The target was a DUF6907 domain-containing protein from Streptomyces.

Target sequence: MTEPRPITLPTVDHGEITLTCPAWCTGHTDHHPGTYRADLTHYGLEHRLTFNGSELFRLMLAQTPYADRASRDTCAYVEQSGYTGSLTPASLYDLAAGLDHAADRMREFADRLAVLLDGSSQ

Starting nanobody, numbered sequentially along the chain: QVQLQESGGGLVQAGGSLRLSCAASGNTDGIIYTGWYRQAPGKEREFVAGIRGDVPAYADSVKGRFTISRDNAKNTVYLQMNSLKPEDTAVYYCAAFGLRPEYSYWGQGTQVTVSS

Structure prediction before any mutation:
Amino acid sequence: MTEPRPITLPTVDHGEITLTCPAWCTGHTDHHPGTYRADLTHYGLEHRLTFNGSELFRLMLAQTPYADRASRDTCAYVEQSGYTGSLTPASLYDLAAGLDHAADRMREFADRLAVLLDGSSQ
Amino acid sequence: QVQLQESGGGLVQAGGSLRLSCAASGNTDGIIYTGWYRQAPGKEREFVAGIRGDVPAYADSVKGRFTISRDNAKNTVYLQMNSLKPEDTAVYYCAAFGLRPEYSYWGQGTQVTVSS
């Protein structure tokens, strides 16, 4: 986590936009110049939820300060992988345990998000 | 994965018109905007036009001459290029972008040559 800091990013529809990155934002070194202002997004550290070395989910804090069709509040961005496998009974029980652990991690993440929203939105 | 196929490039006299097409295939659900970029020899690749939903954006150098549009039924984005000038000569690339920067997809490019 880093302290909030200003950054200037080009957009295709509103020129250069100066944002203040929240402390949890990991930066914008990957920003591409085709981005619209409404899609400028801060992302936090990725939390990968895996099974046997394969990713099942990614979770990270996100905020899109100029969003035009969604909330501008800090939220959780979630990606689900395209994981597939043919599993033995033992491996299927292992996957079930992995999903239980992923659910616990998601609930912990939700608690963190709730604290951030209480502190940052007011 | 998303694959992009450009078509419609070619040789045209100054003042003429061309229509470029960019057909997308694969899983396009994550794409939030599609655009055109161009690169002339010895120059940096530059933004030409983009479309996000129904909202177009244009580089100053092409405003009033180029029009971007979308046909959702064909999963295709078009660039109508009118009043072409020799300085429009370049390889034109279609690009599609998801919300996260790592989700960007590029076509192979199509040559547009404008003769005087």

All structures and binding effects described here were computed, and none was measured.

The first variant gave the binder lysine in place of Arg52, glutamine in place of Val55 and glutamate in place of Phe97, and predicted affinity fell sharply. In the starting design, Arg52 in CDR2 formed salt bridges with target Asp39 and Asp68. Both it and Val55 made backbone hydrogen bonds to target Tyr36, while Phe97 in CDR3 rested against target His32. The variant could not be placed reliably on the target. Lysine keeps the charge of arginine without its broad guanidinium group, and glutamate replaces an aromatic surface with a charge, but these effects could not be separated.

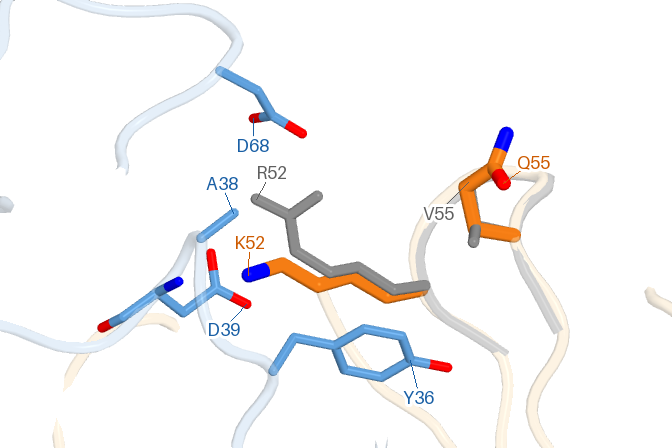
Lysine in place of Arg52 and glutamine in place of Val55, overlaid on the baseline pose near target Tyr36, Asp39 and Asp68, with old side chains gray, new ones orange and target residues blue. In every panel, a dashed line is a polar contact in that particular model; the text counts only contacts that most of the models share.

Glutamine in place of Pro101, in CDR3, made a poorer predicted binder. The proline had lain against target Asp30, and without it the model found no dependable binding mode. Because proline restricts the backbone, it may have helped to hold the loop in shape as well as supplying a contact.

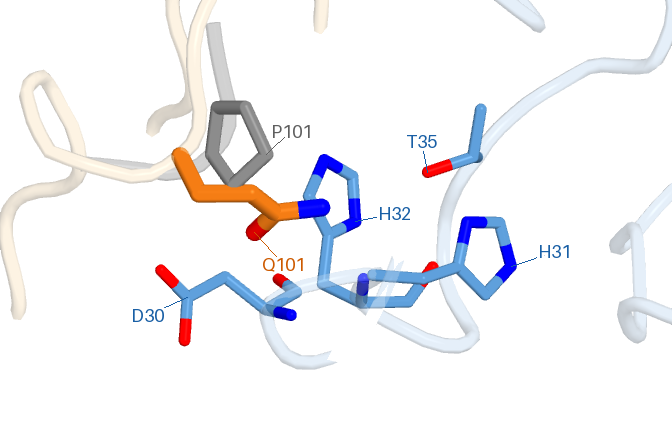
Glutamine in place of Pro101, with target Asp30, His31, His32 and Thr35.

With valine in place of Ile51, in CDR2, the design ranked about the same. Either residue only grazed target Tyr36, so shortening the side chain by one carbon apparently cost little. The starting design remained the baseline.

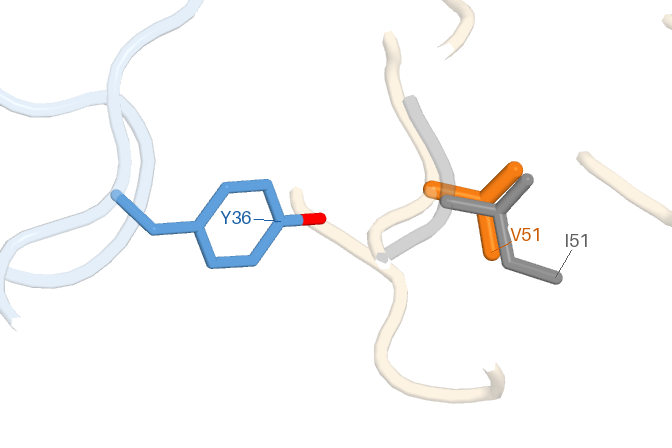
Valine in place of Ile51, beside target Tyr36.

Histidine in place of Tyr33, in CDR1, was predicted to strengthen binding. The tyrosine had lain along target Gly34, Thr35 and Tyr36, hydrogen bonding to the backbone of the glycine and threonine. Histidine kept only the contact with Tyr36. The smaller ring may have fitted this stretch more comfortably, although the loss of contacts did not itself explain the gain. This variant became the baseline.

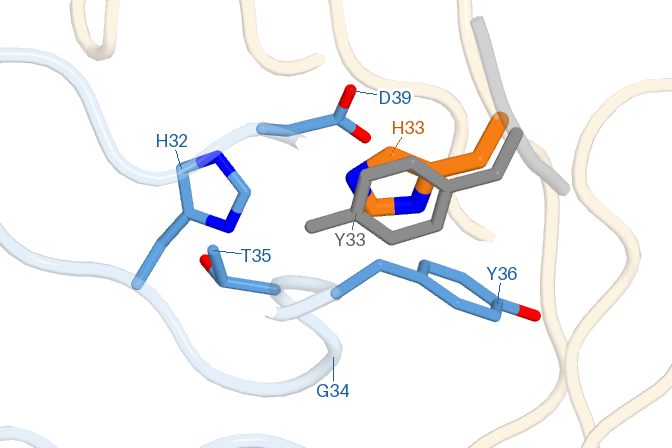
Histidine in place of Tyr33, with target His32, Gly34, Thr35, Tyr36 and Asp39.

Predicted affinity rose again with leucine in place of Pro56, in CDR2. The proline had scarcely reached target Tyr36, and the leucine made no consistent contact with the target. The differences lay nearby: binder Val55 now leaned on target Tyr36, framework Tyr37 of the binder moved from target Gly34 to His32, and binder Arg52 came close to the like-charged target Arg69. The benefit was therefore probably indirect, perhaps because removing the proline let CDR2 settle differently. Leu56 joined His33 in the baseline.

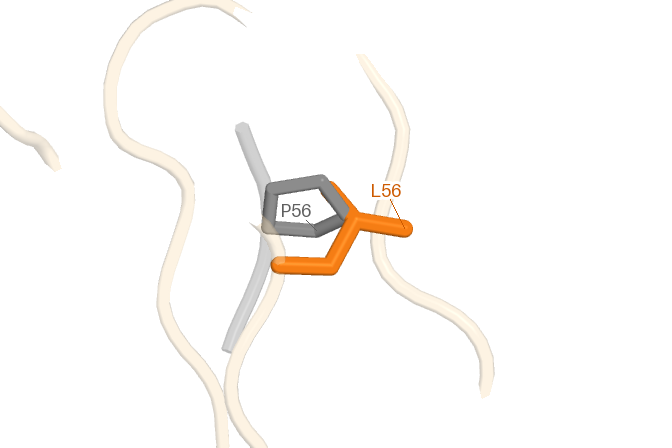
Leucine in place of Pro56, with no target residue close enough to be drawn.

Valine in place of Arg52 was expected to reduce affinity greatly. The arginine had lain against target Tyr36 and Asp39 and paired its charge with Asp39 and Asp68. A short, uncharged side chain cannot form these salt bridges, and no convincing complex was obtained. As the only change, it suggested that attraction to the aspartates outweighed any repulsion from target Arg69.

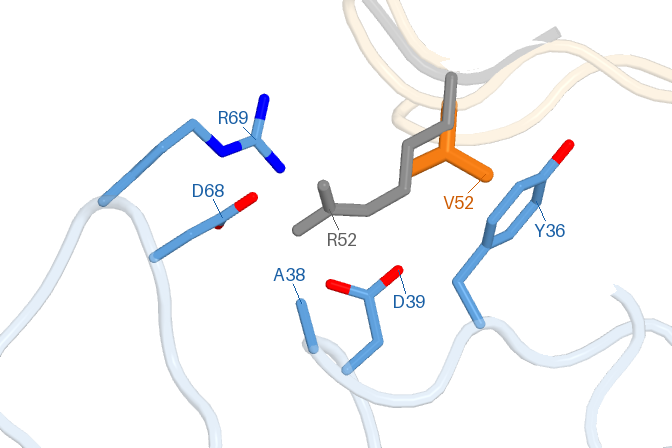
Valine in place of Arg52, overlaid on the baseline pose near target Tyr36, Asp39, Asp68 and Arg69.

A variant with valine in place of Ile32, tyrosine in place of Val55 and glycine in place of Arg100 ranked far worse. In CDR3, Arg100 had stretched across target Tyr43, Met60 and Tyr77 and formed a salt bridge with Glu46, whereas glycine offered only a backbone hydrogen bond to Tyr43. Binder Pro101 shifted from target Asp30 toward Tyr43 and Met60. In CDR1, Val32 only brushed target Asp39, against which the isoleucine had rested, while Tyr55 in CDR2 kept the contact with target Tyr36 and added Asp13. Loss of the long, charged Arg100 side chain was a plausible cause, but it was not tested alone.

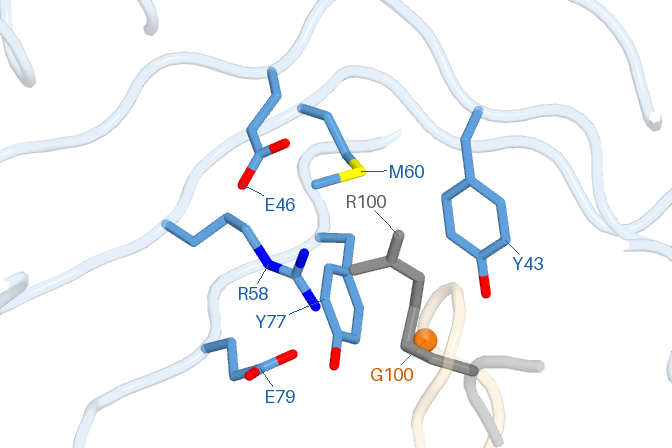
Glycine in place of Arg100, with target Tyr43, Glu46, Arg58, Met60, Tyr77 and Glu79.

Phenylalanine in place of Ile32, isoleucine in place of Arg52 and threonine in place of Tyr103 together gave a much poorer predicted binder. Its position on the target was uncertain. Ile32 and Arg52 had both touched target Asp39, and Tyr103 in CDR3 had lain against target Glu79 and hydrogen bonded to it. Removing the charge at position 52 might have been enough, leaving the other changes hard to judge.

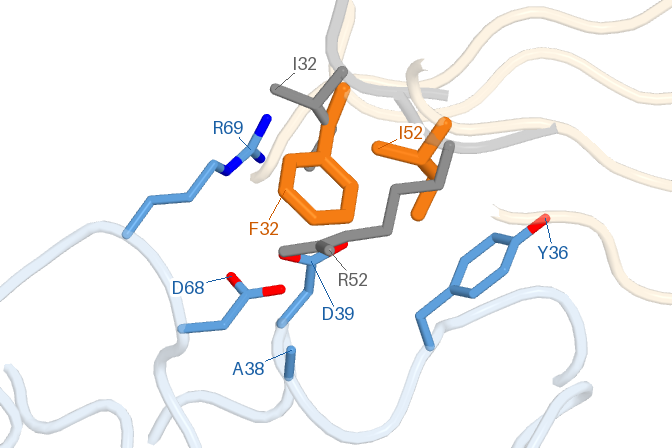
Isoleucine in place of Arg52 and phenylalanine in place of Ile32, overlaid on the baseline pose near target Tyr36, Asp39, Asp68 and Arg69.

Proline in place of Leu99, in CDR3, left predicted affinity essentially unchanged. The leucine had made only a glancing contact with target Tyr43, and the proline formed a backbone hydrogen bond to that residue. Binder Arg52 also no longer sat close to target Arg69. The loop evidently tolerated the rigid ring, but the change was not retained at this point.

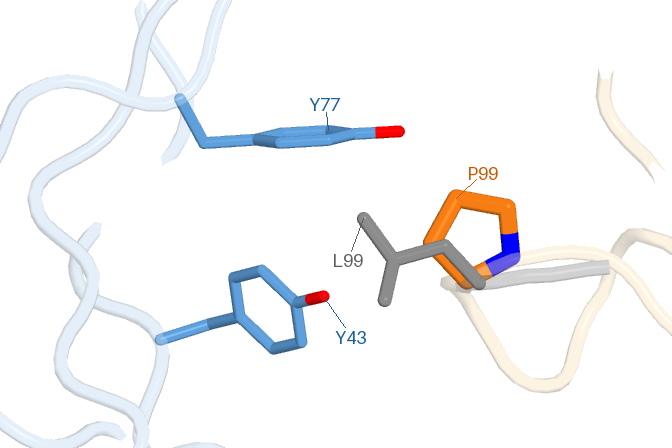
Proline in place of Leu99, with target Tyr43 and Tyr77.

When isoleucine in place of Arg52 was the sole change, the design ranked far worse. Again there was no reliable pose. Isoleucine is larger than valine but equally unable to pair with target Asp39 and Asp68, so extra hydrophobic surface seemed to be no substitute for charge.

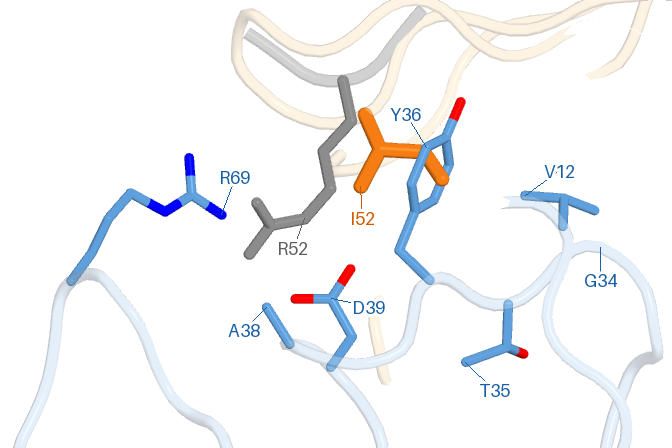
Isoleucine in place of Arg52, overlaid on the baseline pose near target Tyr36, Ala38, Asp39 and Arg69.

Isoleucine in place of Ala57, in CDR2, had little effect on predicted binding. The larger side chain kept the alanine's contacts with target Val12 and Tyr36 and also reached Asp13. However, binder Gly50 and Ile51 lost their backbone hydrogen bonds to target Tyr36, and binder Tyr37 lost contact with target His32. The gains and losses may have cancelled, and the baseline kept its alanine.

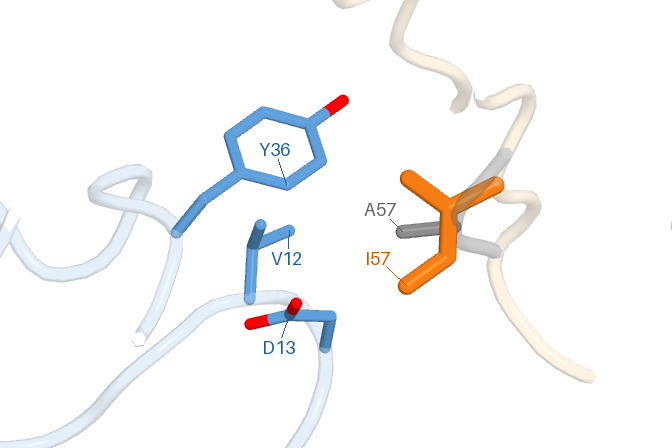
Isoleucine in place of Ala57, with target Val12, Asp13 and Tyr36.

Tyrosine in place of Arg52 was predicted to weaken binding severely. The model could not settle on an arrangement for the complex. Although tyrosine is long and can donate a hydrogen bond, it has no positive charge to offer target Asp39 and Asp68. Like valine and isoleucine, it probably fell short for that reason.

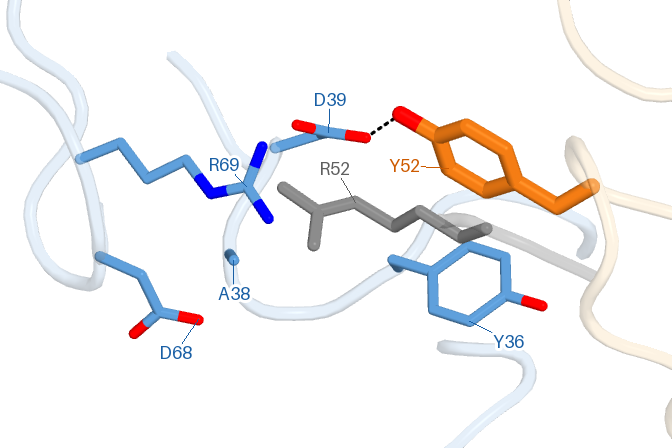
Tyrosine in place of Arg52, with target Tyr36, Ala38, Asp39, Asp68 and Arg69.

Valine in place of Ile51, now tried on the baseline carrying His33 and Leu56, again ranked about the same. Here both isoleucine and valine hydrogen bonded to target Tyr36 through their backbone. Such a bond need not depend on side-chain length, which was consistent with the neutral result. Ile51 was kept.

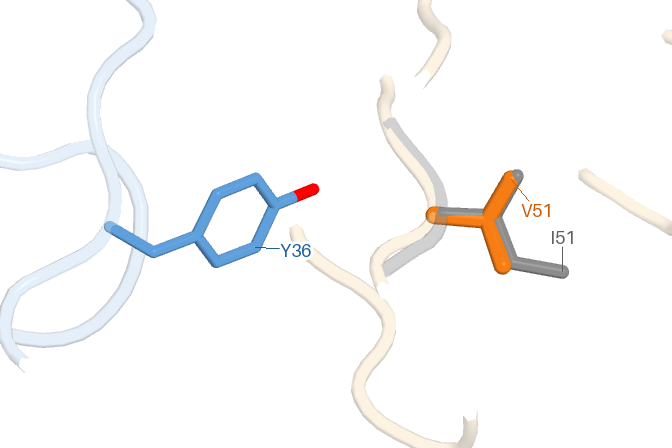
Valine in place of Ile51, next to target Tyr36.

With isoleucine in place of Val55, lysine in place of Phe97 and tyrosine in place of Pro101, predicted affinity fell steeply. The original residues had touched target Tyr36, His32 and Asp30, respectively, and the variant had no trustworthy pose in which to follow those contacts. The change at position 55 was conservative, whereas CDR3 lost both the phenyl ring at 97 and the backbone restraint at 101. The earlier result with glutamine made the proline a suspect, without clearing the other changes.

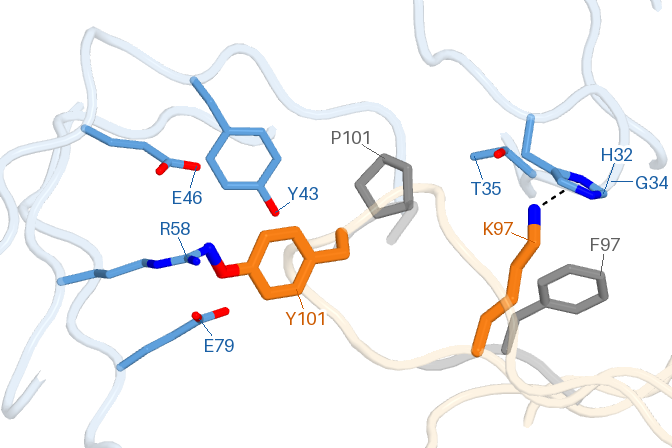
Tyrosine in place of Pro101 and lysine in place of Phe97, with target His32, Gly34, Thr35, Tyr43, Glu46, Arg58 and Glu79.

The combination of leucine in place of Arg52, valine in place of Arg100 and threonine in place of Pro101 was expected to reduce affinity substantially. No well-defined complex emerged. These changes removed the arginines that had paired with target Asp39, Asp68 and Glu46, along with the proline beside target Asp30. Positions 52 and 101 had each been sensitive alone, so the result said little about Arg100 itself.

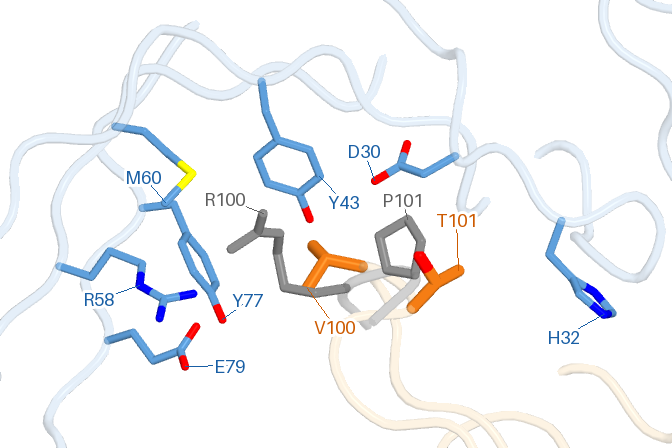
Valine in place of Arg100 and threonine in place of Pro101, overlaid on the baseline pose near target Asp30, Tyr43, Met60 and Tyr77.

Isoleucine in place of Leu99 gave neither a better nor a poorer predicted binder. The branched side chain met target Tyr77, where leucine had only skimmed Tyr43. Together with the proline result, this suggested that position 99 accepted several nonpolar shapes. The baseline stayed as it was.

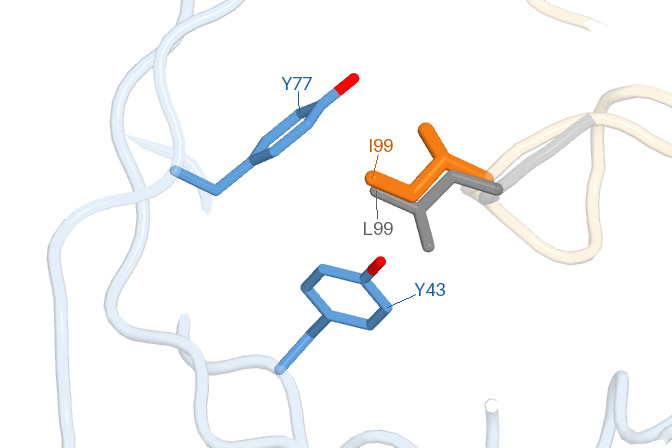
Isoleucine in place of Leu99, with target Tyr43 and Tyr77.

Leucine in place of Ala57, proline in place of Leu99 and histidine in place of Tyr103 were together expected to enhance affinity. Leu57 added target Asp13 to the alanine's contacts with Val12 and Tyr36. Pro99 made a backbone hydrogen bond to target Tyr43 and nestled against Tyr77, while His103 preserved the hydrogen bond to target Glu79 without the tyrosine's packing. Binder Gly50, Ile51 and Val55 gave up interactions with target Tyr36. Pro99 alone had been neutral, as had the similar isoleucine at 57, and His103 was never tried alone, so no single change could be credited. All three entered the baseline.

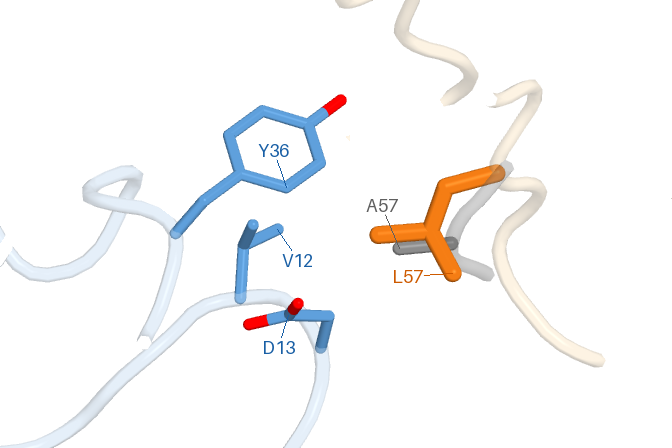
Leucine in place of Ala57, with target Val12, Asp13 and Tyr36.

Threonine in place of Ile51, phenylalanine in place of Arg52 and isoleucine in place of Leu57 produced a variant that ranked far worse. Its binding mode was unresolved. Ile51 had been marginal to the interface, and isoleucine at 57 had earlier reached the same target residues as leucine. The likeliest cause was thus the uncharged ring at 52, which could not replace the salt bridges to target Asp39 and Asp68.

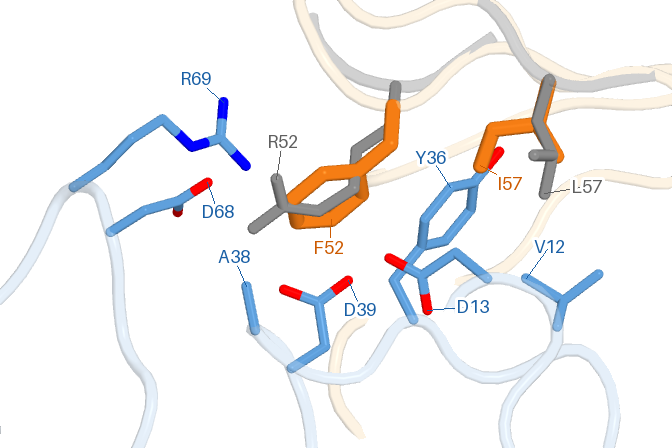
Phenylalanine in place of Arg52 and isoleucine in place of Leu57, overlaid on the baseline pose near target Val12, Asp13, Tyr36, Asp39 and Asp68.

Alanine in place of Ile32, isoleucine in place of Arg52 and valine in place of Leu57 were predicted to weaken binding greatly. The model gave no credible placement. The smaller residues at 32 and 57 offered less surface to target Asp39 and to Val12, Asp13 and Tyr36, respectively. However, isoleucine at 52 had already caused a large predicted loss alone and could have accounted for this one.

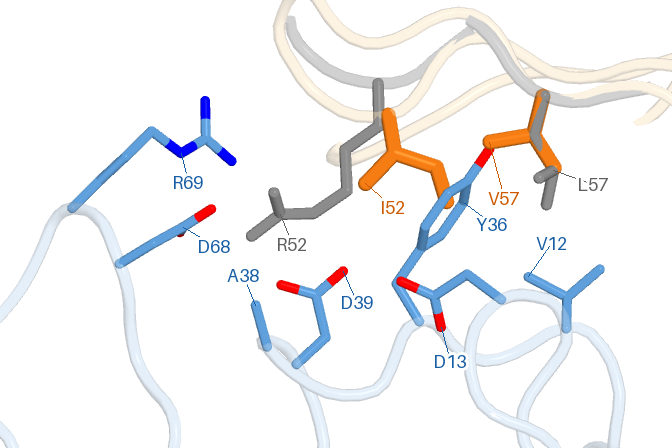
Isoleucine in place of Arg52 and valine in place of Leu57, overlaid on the baseline pose near target Val12, Asp13, Tyr36, Asp39 and Asp68.

The best design overall carried His33, Leu56, Leu57, Pro99 and His103. It ranked far better than the starting nanobody, and its interface was predicted with confidence.

Final sequence: QVQLQESGGGLVQAGGSLRLSCAASGNTDGIIHTGWYRQAPGKEREFVAGIRGDVLLYADSVKGRFTISRDNAKNTVYLQMNSLKPEDTAVYYCAAFGPRPEHSYWGQGTQVTVSS

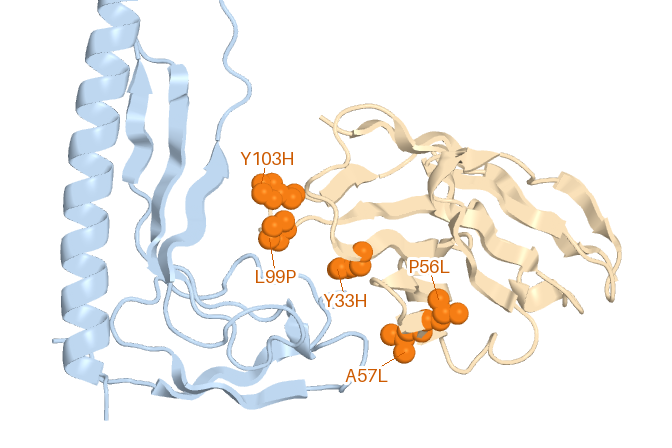
The final complex, with the target pale blue, the binder pale orange and side chains that differ from the start as orange spheres.

Above all, the predictions favored arginine at binder position 52, lying against target Tyr36 and pairing with Asp39 and Asp68. Every variant without it fared far worse, including one with lysine among other changes. Around it, they favored a compact histidine at 33 against target Tyr36 and leucine rather than proline at 56, outside the direct interface. Nonpolar side chains completed this region, with binder Phe47 and Leu57 at target Val12 and binder Ile32 beside target Asp39.

In CDR3, the predictions favored keeping Pro101 against target Asp30. On evidence from combined changes only, they also favored the aromatic Phe97 at target His32, the long, positive Arg100 reaching target Tyr43, Met60, Tyr77 and Glu46, and a hydrogen-bonding ring at 103 for target Glu79. Binder Glu102 paired with target Arg58 but was never varied. Positions 51, 57 and 99 tolerated modest nonpolar changes, although an added contact did not by itself raise predicted affinity. The changes to avoid were uncharged residues at 52, loss of the proline at 101 and, less certainly, a short side chain at 100 or a charged one at 97.